# Nanobody mutations at the surface of a DUF211 domain-containing protein

The target is a DUF211 domain-containing protein. Its binding site spans a helix rich in glutamate, several strands bearing both nonpolar and polar side chains, and neighbouring loops. The binder is a 116-residue nanobody (VHH). All structures and outcomes described here are computed, and none rests on a binding measurement.

Target sequence: MARGIRLLVLDVLKPHQPMVTDLALGLSELEGVDGVNITLVEIDKETENVKITIMGDNLDYEEIVRTIEEFGGVVHSIDMVAAGKRIIEEEETPQDKLEEY

Starting nanobody: EVQLQASGGGLVQAGGSLRLSCAASRSISSFLLMGWYRQAPGKQRELVASITSRDSTYYPDSVKGRFAISRDNAENTVYLQMNSLKPEDTAVYYCNTVTRDKETFWGQGTQVTVSS

Predicted starting complex, target first:
């Protein structure tokens, strides 16, 4: 089981071209990437805001950013990152459940 | 609010060069994405160059190798160097920016006319 960064959720802004399909394929070809999801969040006149979810093993963030930029996009923020053997997703914590009392 | 002022358009013969400037009303180091677009009569507006806050650039195939986008943070200005101009490059050119708050601002167009 590989280690390192296993999950990245990125908030990305890009011009409408090139299309998100090209970007998804480009990202999916990177070493360590098991899968890519790109979801449109908001569209403007000439730009769009997408959420890019990348899962894999030992993901190279700088290489991912460089690839996004080659397709005309820019990373606005990292919305989620997970590393290590087990992916722990942001869900209700034990602390949150205690507050329900 | 961001105000953008595009300039540098004009009439040029085919094979010539022009440099467009896009001056911003505030620091361009705060911009996430900056771009140049063009629109010819009867055609859709199209991206011709973009530059990110990390200075990564993108060009569509129609202008790649002929156009170069750059920026000067000290002058709050983004540039488009257009070389080897062709009559089909004739259009109104617009600059835009997307701020880190995800707001988009556009400059007024500047006419570029390339004669054969």

Residues are numbered sequentially along each chain, without an antibody numbering scheme. In the starting model, binder CDR1 rests against target P15, V74 and H76. CDR2 faces the helix, where binder R54 forms salt bridges with target E62 and E69, while CDR3 lies over target D11, L13, N49 and H76. Framework residues touch target P15 and E46.

All mutations are in the binder. Each candidate is made from, and compared with, the baseline: the best design up to that point.

## Candidate 1: L32F

L32F leaves predicted affinity essentially unchanged. The CDR1 leucine lies against target V74 and H76, whereas phenylalanine keeps V74 and reaches L13, K14, P15 and T47. The nanobody shifts, giving binder S56 hydrogen bonds to the target backbone at E70 and G72 but costing framework contacts with target P15 and E46. Gains and losses appear to cancel, and L32 stays.

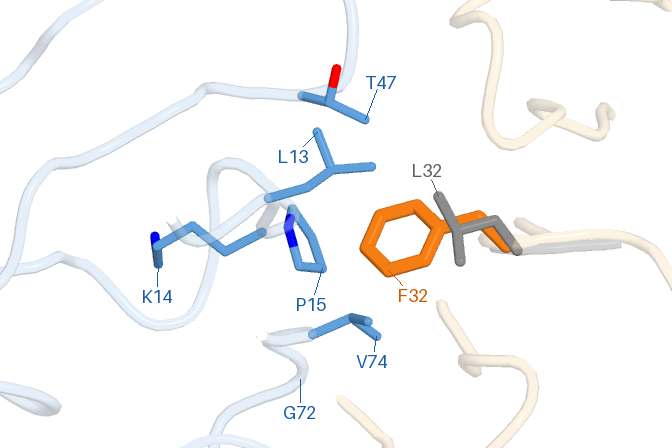
L32F near target L13, P15 and V74, with the old binder laid onto the new pose; the old side chain is gray, the new one orange and target residues blue. Dashes in these pictures mark polar contacts in a single prediction; some don't hold up in repeat predictions, and the text doesn't count them.

## Candidate 2: S56F + Y58F + K102F

S56F + Y58F + K102F is predicted to impair binding severely, and no reliable complex is modelled. The phenylalanines remove the hydrogen bond from binder S56 to target E69, the hydroxyl of binder Y58, and the bonds from binder K102 to target D11 and N49. Lost polar pairing is a plausible cause, but the individual effects cannot be separated. The baseline is kept.

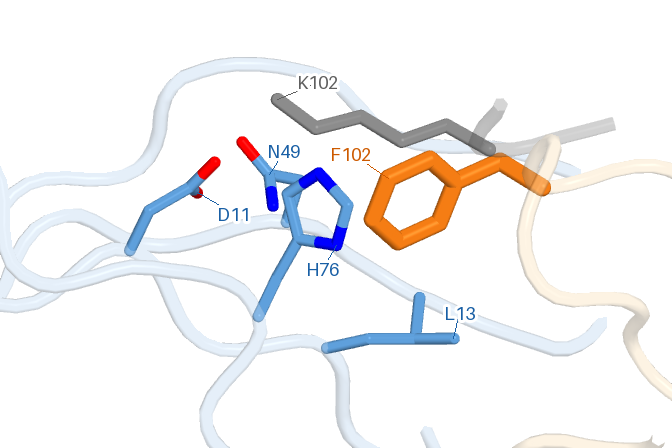
K102F with target D11, L13, N49 and H76.

## Candidate 3: Y58V + K102A

With Y58V + K102A, predicted affinity decreases sharply and the binder's placement becomes uncertain. In the baseline, the CDR2 tyrosine covers target P18 and G72, and the CDR3 lysine stretches across target L13 and H76 while pairing with D11. Both replacements are much shorter and probably leave these surfaces uncovered. Neither is retained.

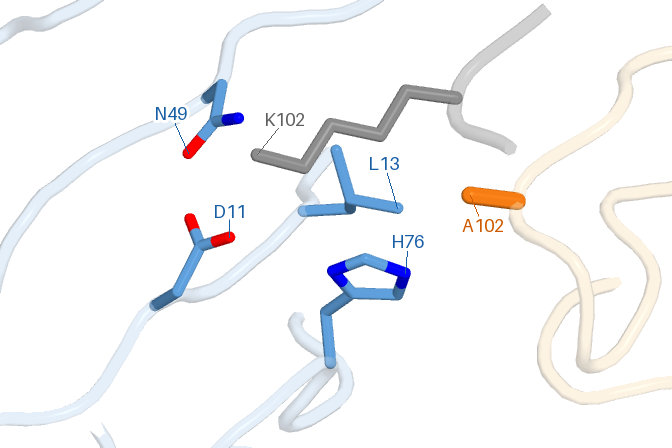
K102A beside target D11, L13, N49 and H76.

## Candidate 4: L32I + T52G + R54K

The combination L32I + T52G + R54K is predicted to bind worse and yields no dependable model of the complex. Isoleucine reshapes the side chain against target V74 and H76, and glycine removes another contact with V74. Lysine keeps the positive charge facing target E62 and E69, but lacks arginine's broad hydrogen-bonding group. Any of these could contribute, and the baseline stands.

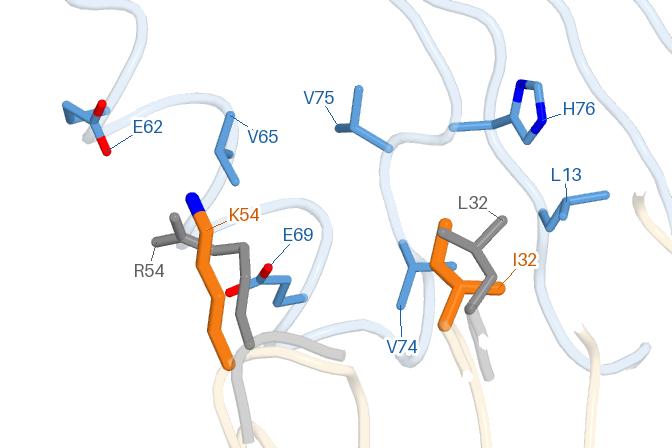
L32I and R54K with target E62, V65, E69, V74 and H76.

## Candidate 5: S56R + Y58T + R100Y

Predicted affinity decreases greatly for S56R + Y58T + R100Y, with no binding mode resolved. The mutations replace the serine bonded to target E69, remove the ring over target P18 and G72, and change a CDR3 residue whose backbone bonds to target H76. Losing the ring may matter, although this candidate alone cannot show it. The set is dropped.

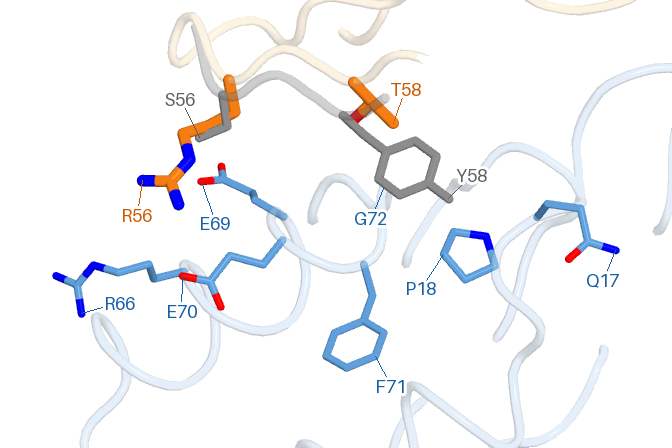
Y58T and S56R near target P18, E69, E70 and G72.

## Candidate 6: L33M + S56R + R100K

L33M + S56R + R100K is predicted to bind about as well as the baseline. Binder M33 still touches target P15, and K100 preserves the backbone hydrogen bond to target H76. Binder R56 gives up target E69 for a salt bridge and backbone hydrogen bond with E70, also contacting P18 and F71.

The binder moves, bringing its V98 against target E46 and T47 while its L32 leaves target H76 and framework contacts are lost. The new salt bridge thus comes with no net benefit, and the baseline is unchanged.

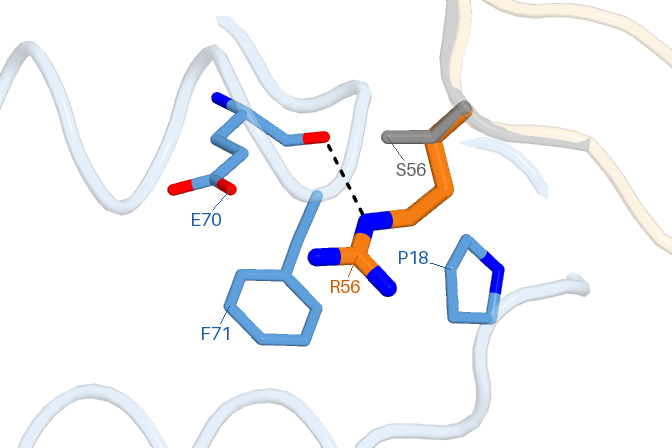
S56R with target P18, E70 and F71, the old binder laid onto the new pose.

## Candidate 7: Y58A

Y58A is predicted to impair binding, and the complex can no longer be modelled with confidence. A methyl group cannot span target P18 and G72 as tyrosine does. This single mutation suggests that the ring helps seat CDR2, which could also partly explain candidates 3 and 5. Y58 is kept.

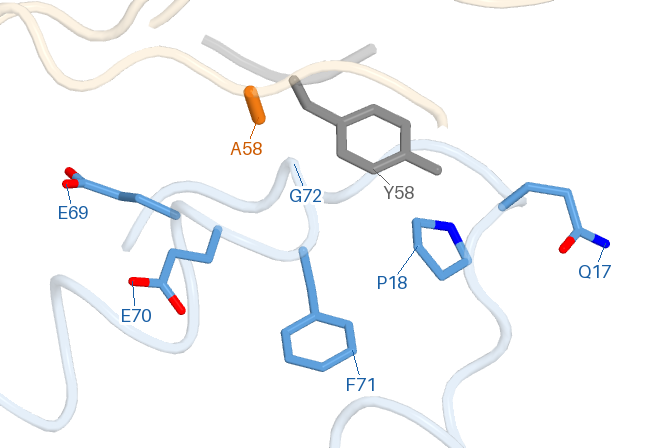
Y58A near target P18, F71 and G72.

## Candidate 8: R100Y + K102Y

Predicted affinity increases with R100Y + K102Y. Binder Y100 retains the backbone hydrogen bond to target H76 and also rests against that residue. Binder Y102 exchanges lysine's salt bridge with target D11 for a hydrogen bond and lies against D11, L13, N49 and H76, though the hydrogen bond to N49 is lost. Elsewhere, binder L33 moves from target P15 to L13, and binder R45 pairs with target E46 while approaching the like-charged K45.

Tyrosine plausibly suits this mixed surface by offering a broad ring with a polar tip. The gain belongs to the pair, and both mutations enter the baseline.

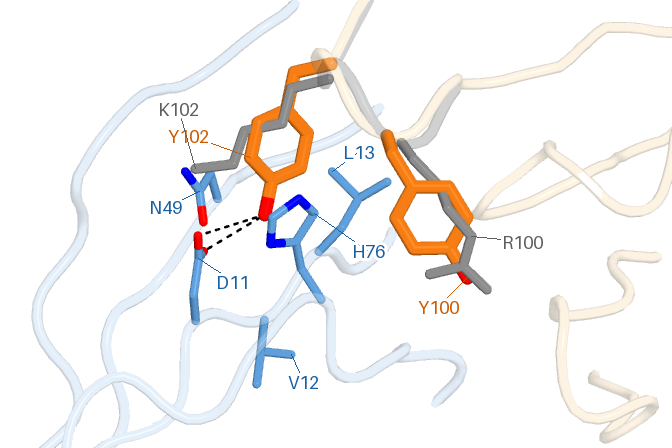
K102Y and R100Y over target D11, L13, N49 and H76.

## Candidate 9: T52Y

T52Y is predicted to bind far worse, with no convincing docked arrangement. The compact CDR2 threonine sits against target V74, close to E69 and G73. A tyrosine ring is probably too bulky for this space, so T52 remains.

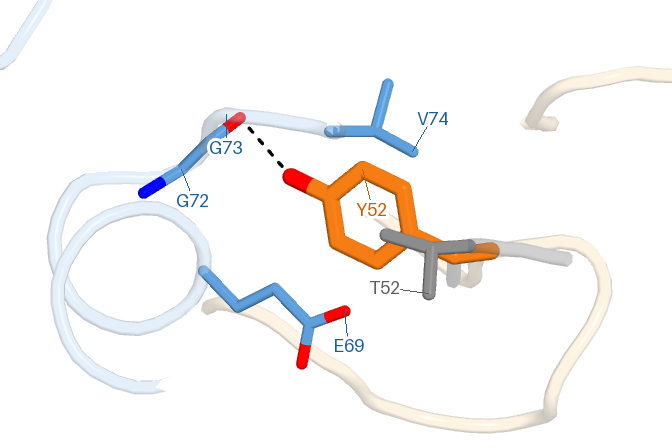
T52Y beside target E69, G72, G73 and V74.

## Candidate 10: Y102N

Y102N causes a large decrease in predicted affinity and leaves the complex poorly defined. Asparagine can form hydrogen bonds, but it is probably too short to reach target D11 while covering L13, N49 and H76. Polarity alone appears insufficient, and the baseline keeps Y102.

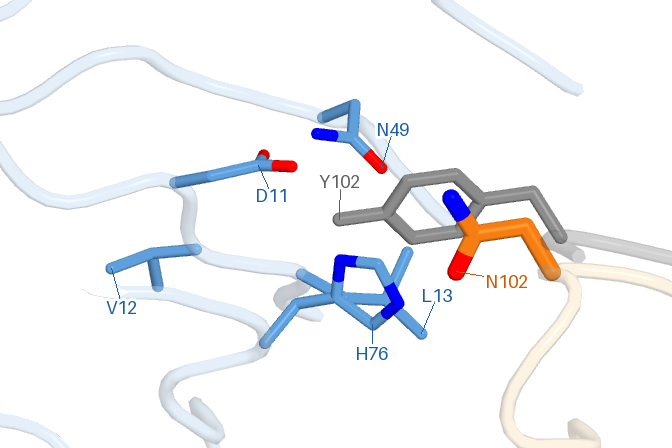
Y102N with target D11, L13, N49 and H76.

## Candidate 11: T52N

T52N is predicted to improve binding. Asparagine keeps threonine's contact with target V74 and adds a hydrogen bond to target E69. Its amide seems able to reach the carboxylate without the bulk of tyrosine. Binder R45 meanwhile loses both its salt bridge with target E46 and its proximity to target K45. N52 is carried forward.

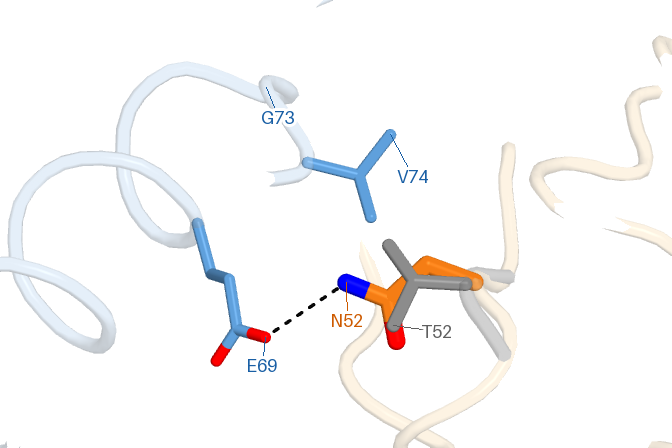
T52N near target E69, G73 and V74.

## Candidate 12: L32V

For L32V, predicted affinity decreases steeply and no trustworthy complex emerges. The baseline leucine now bridges target L13, V74 and H76. Valine is also hydrophobic, but is shorter and branches next to the backbone. Since the larger phenylalanine is tolerated in candidate 1, inadequate reach is a reasonable explanation. L32 is retained.

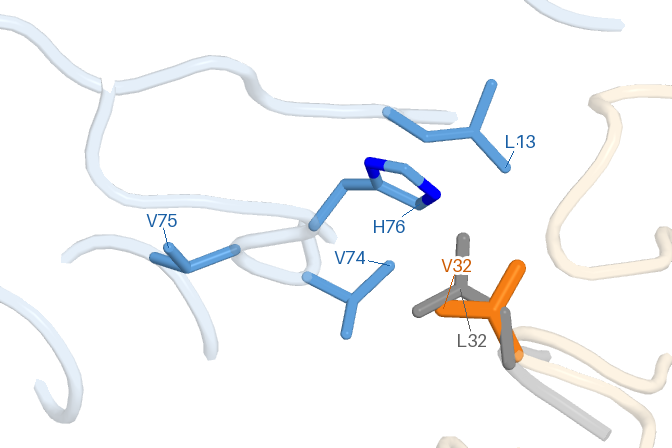
L32V facing target L13, V74, V75 and H76.

## Candidate 13: S56L + Y58L

S56L + Y58L is predicted to bind much worse, and its position on the target is unresolved. Leucine at binder position 56 cannot donate a side-chain hydrogen bond to target E69. At position 58, it replaces the flat ring that now contacts target P18, F71 and G72. Either loss could be responsible, and neither mutation is adopted.

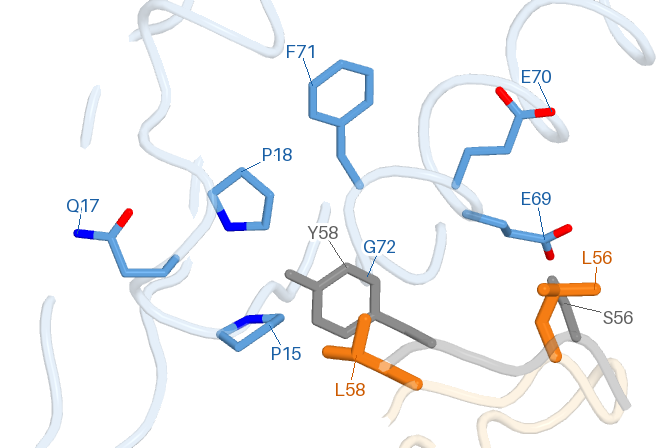
Y58L and S56L near target P18, E69, F71 and G72.

## Candidate 14: Y100R + Y102F

Y100R + Y102F is predicted to impair binding strongly. Binder R100 keeps the backbone hydrogen bond to target H76, adds a bond to that residue's backbone and lies against it. Binder F102 still covers target L13, N49 and H76, but loses both the hydrogen bond and the packing with D11.

These contacts point to the missing hydroxyl at position 102, although the simultaneous return to R100 prevents a firm assignment. Both tyrosines stay.

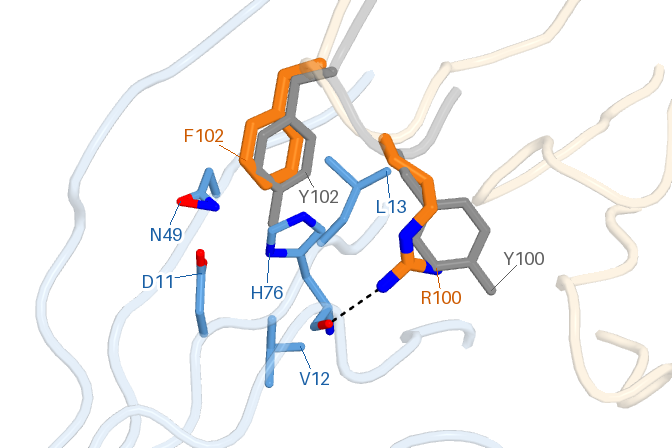
Y102F and Y100R with target D11, L13, N49 and H76.

## Candidate 15: L33V + S53P + S56T

L33V + S53P + S56T is predicted to bind better. Binder V33 only grazes target L13 and V74, against which leucine packs. Binder P53 makes no persistent target contact, where serine brushes V74, and T56 preserves serine's hydrogen bond and packing with target E69.

The contacts do not explain the gain. Proline and the branched side chains might stiffen the loops, but no mutation is isolated. All three join the baseline.

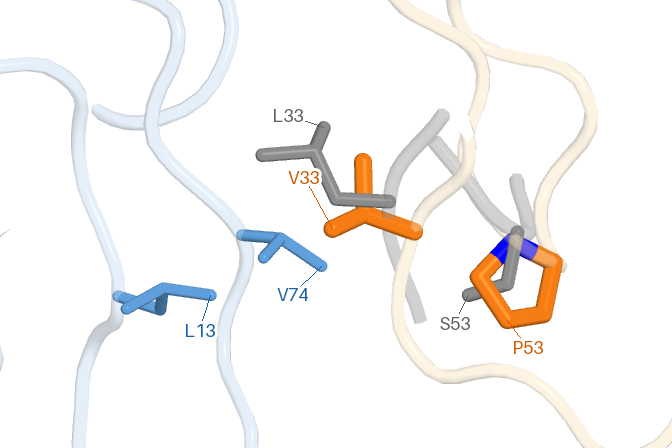
L33V and S53P near target L13 and V74.

## Candidate 16: L32F + Y58E + Y100R

Predicted affinity decreases markedly with L32F + Y58E + Y100R, and no secure binding mode is found. Binder Y58 now lies on target E70, F71 and G72, so glutamate both removes a ring and brings negative charge toward an acidic helix. Repulsion is plausible, but the changes facing target V74 and H76 may also contribute. The baseline is retained.

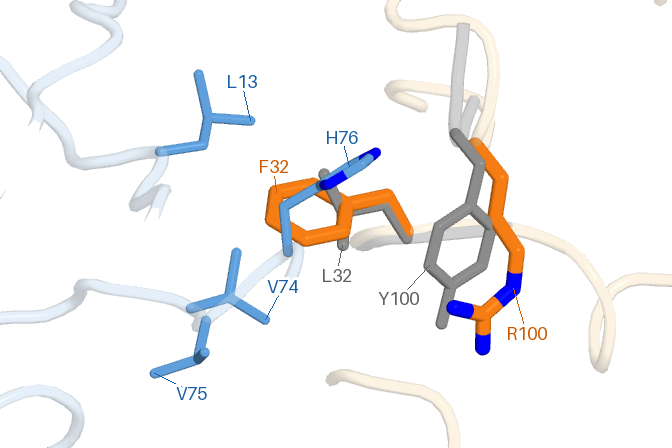
L32F and Y100R near target L13, V74 and H76, with the variant laid onto the earlier design's pose.

## Candidate 17: Y100N + Y102V

The pair Y100N + Y102V is predicted to bind far worse and gives no reliable complex. Asparagine could in principle maintain the backbone bond to target H76. Valine, however, lacks the reach and hydroxyl of binder Y102, which now hydrogen-bonds to both target D11 and N49. Position 102 is the likelier cause, given candidate 10, and neither mutation is kept.

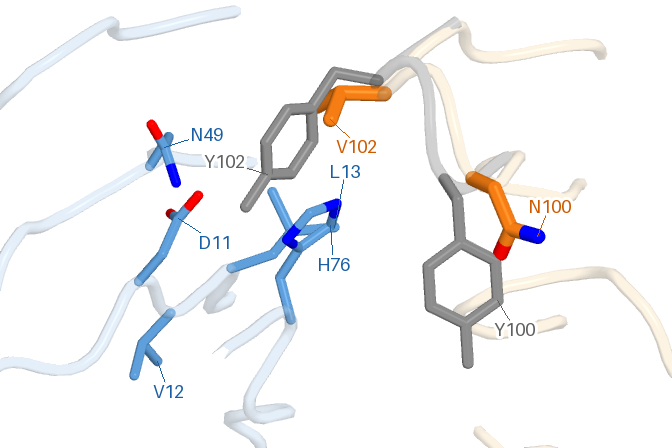
Y102V and Y100N near target D11, L13, N49 and H76, with the variant laid onto the earlier design's pose.

## Candidate 18: Y102R

Y102R is predicted to impair binding severely, leaving the binder without a well-defined position. Arginine might be expected to pair with target D11, as the starting lysine does. Its larger, flexible charged side chain may instead fit poorly where tyrosine covers target L13 and H76 and bonds to D11 and N49. Positive charge is not enough in this baseline, which keeps Y102.

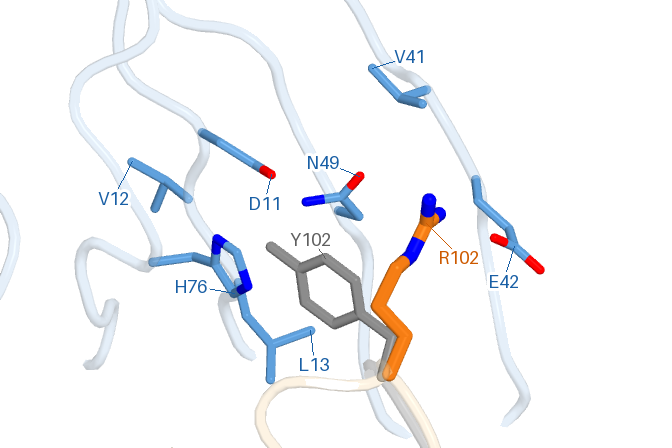
Y102R near target D11, L13, E42, N49 and H76, with the variant laid onto the earlier design's pose.

## Candidate 19: L32I + Y58A + V98I

L32I + Y58A + V98I brings a large decrease in predicted affinity, with no credible docked model. The isoleucines alter binder residues that both touch target L13, and alanine removes the ring over target E70, F71 and G72. Y58A alone is unfavorable in candidate 7 and probably contributes, while the isoleucines' effects remain unresolved. The baseline stands.

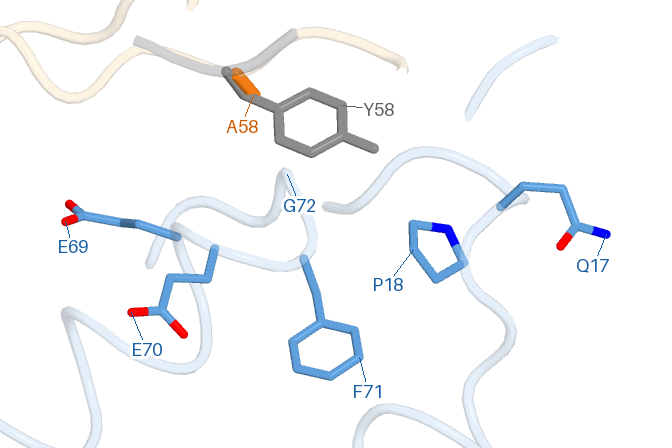
Y58A near target E70, F71 and G72, with the variant laid onto the earlier design's pose.

## The resulting design

The best design is candidate 15, which carries L33V + T52N + S53P + S56T + R100Y + K102Y relative to the start. It is predicted to bind far better than the starting nanobody, and its interface is modelled with confidence.

Final sequence: EVQLQASGGGLVQAGGSLRLSCAASRSISSFLVMGWYRQAPGKQRELVASINPRDTTYYPDSVKGRFAISRDNAENTVYLQMNSLKPEDTAVYYCNTVTYDYETFWGQGTQVTVSS

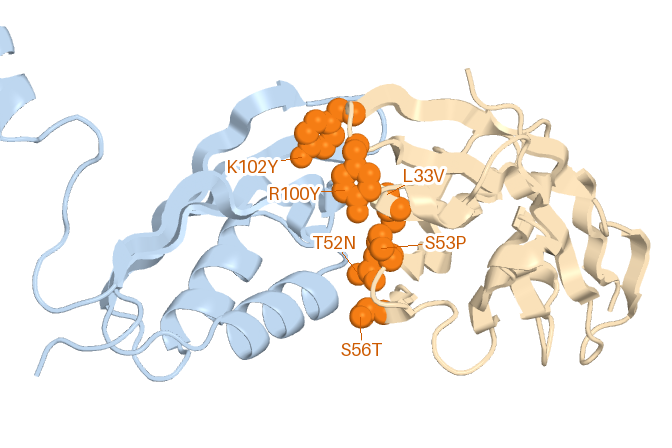
The whole final complex, with the target pale blue, the binder pale orange and side chains that differ from the start as orange spheres.

## What the predictions favor at this site

At the acidic helix, the predictions favor compact hydrogen-bond donors around a positive residue. Binder N52 and T56 bond to target E69, while R54 forms salt bridges with target E62 and E69, although R54 is never varied alone. Beside them, tyrosine at binder position 58 covers target E70, F71 and G72.

On the strands, binder position 32 appears to need a hydrophobic side chain with at least leucine's reach, supported by V98 against target L13. Position 102 favors tyrosine, whose ring covers target L13 and H76 while its hydroxyl bonds to D11 and N49. Binder Y100 contacts target H76 through its backbone, so its side-chain preference is less certain. In the framework, binder Y37, R45 and W106 meet target E46, and L47 rests on target P15; these positions are untested.

The single mutations argue against a bulky ring at binder position 52, shortening positions 32 or 58, and asparagine or arginine at 102. The combinations suggest, less firmly, avoiding nonpolar residues at 56, negative charge at 58 and loss of the hydroxyl at 102.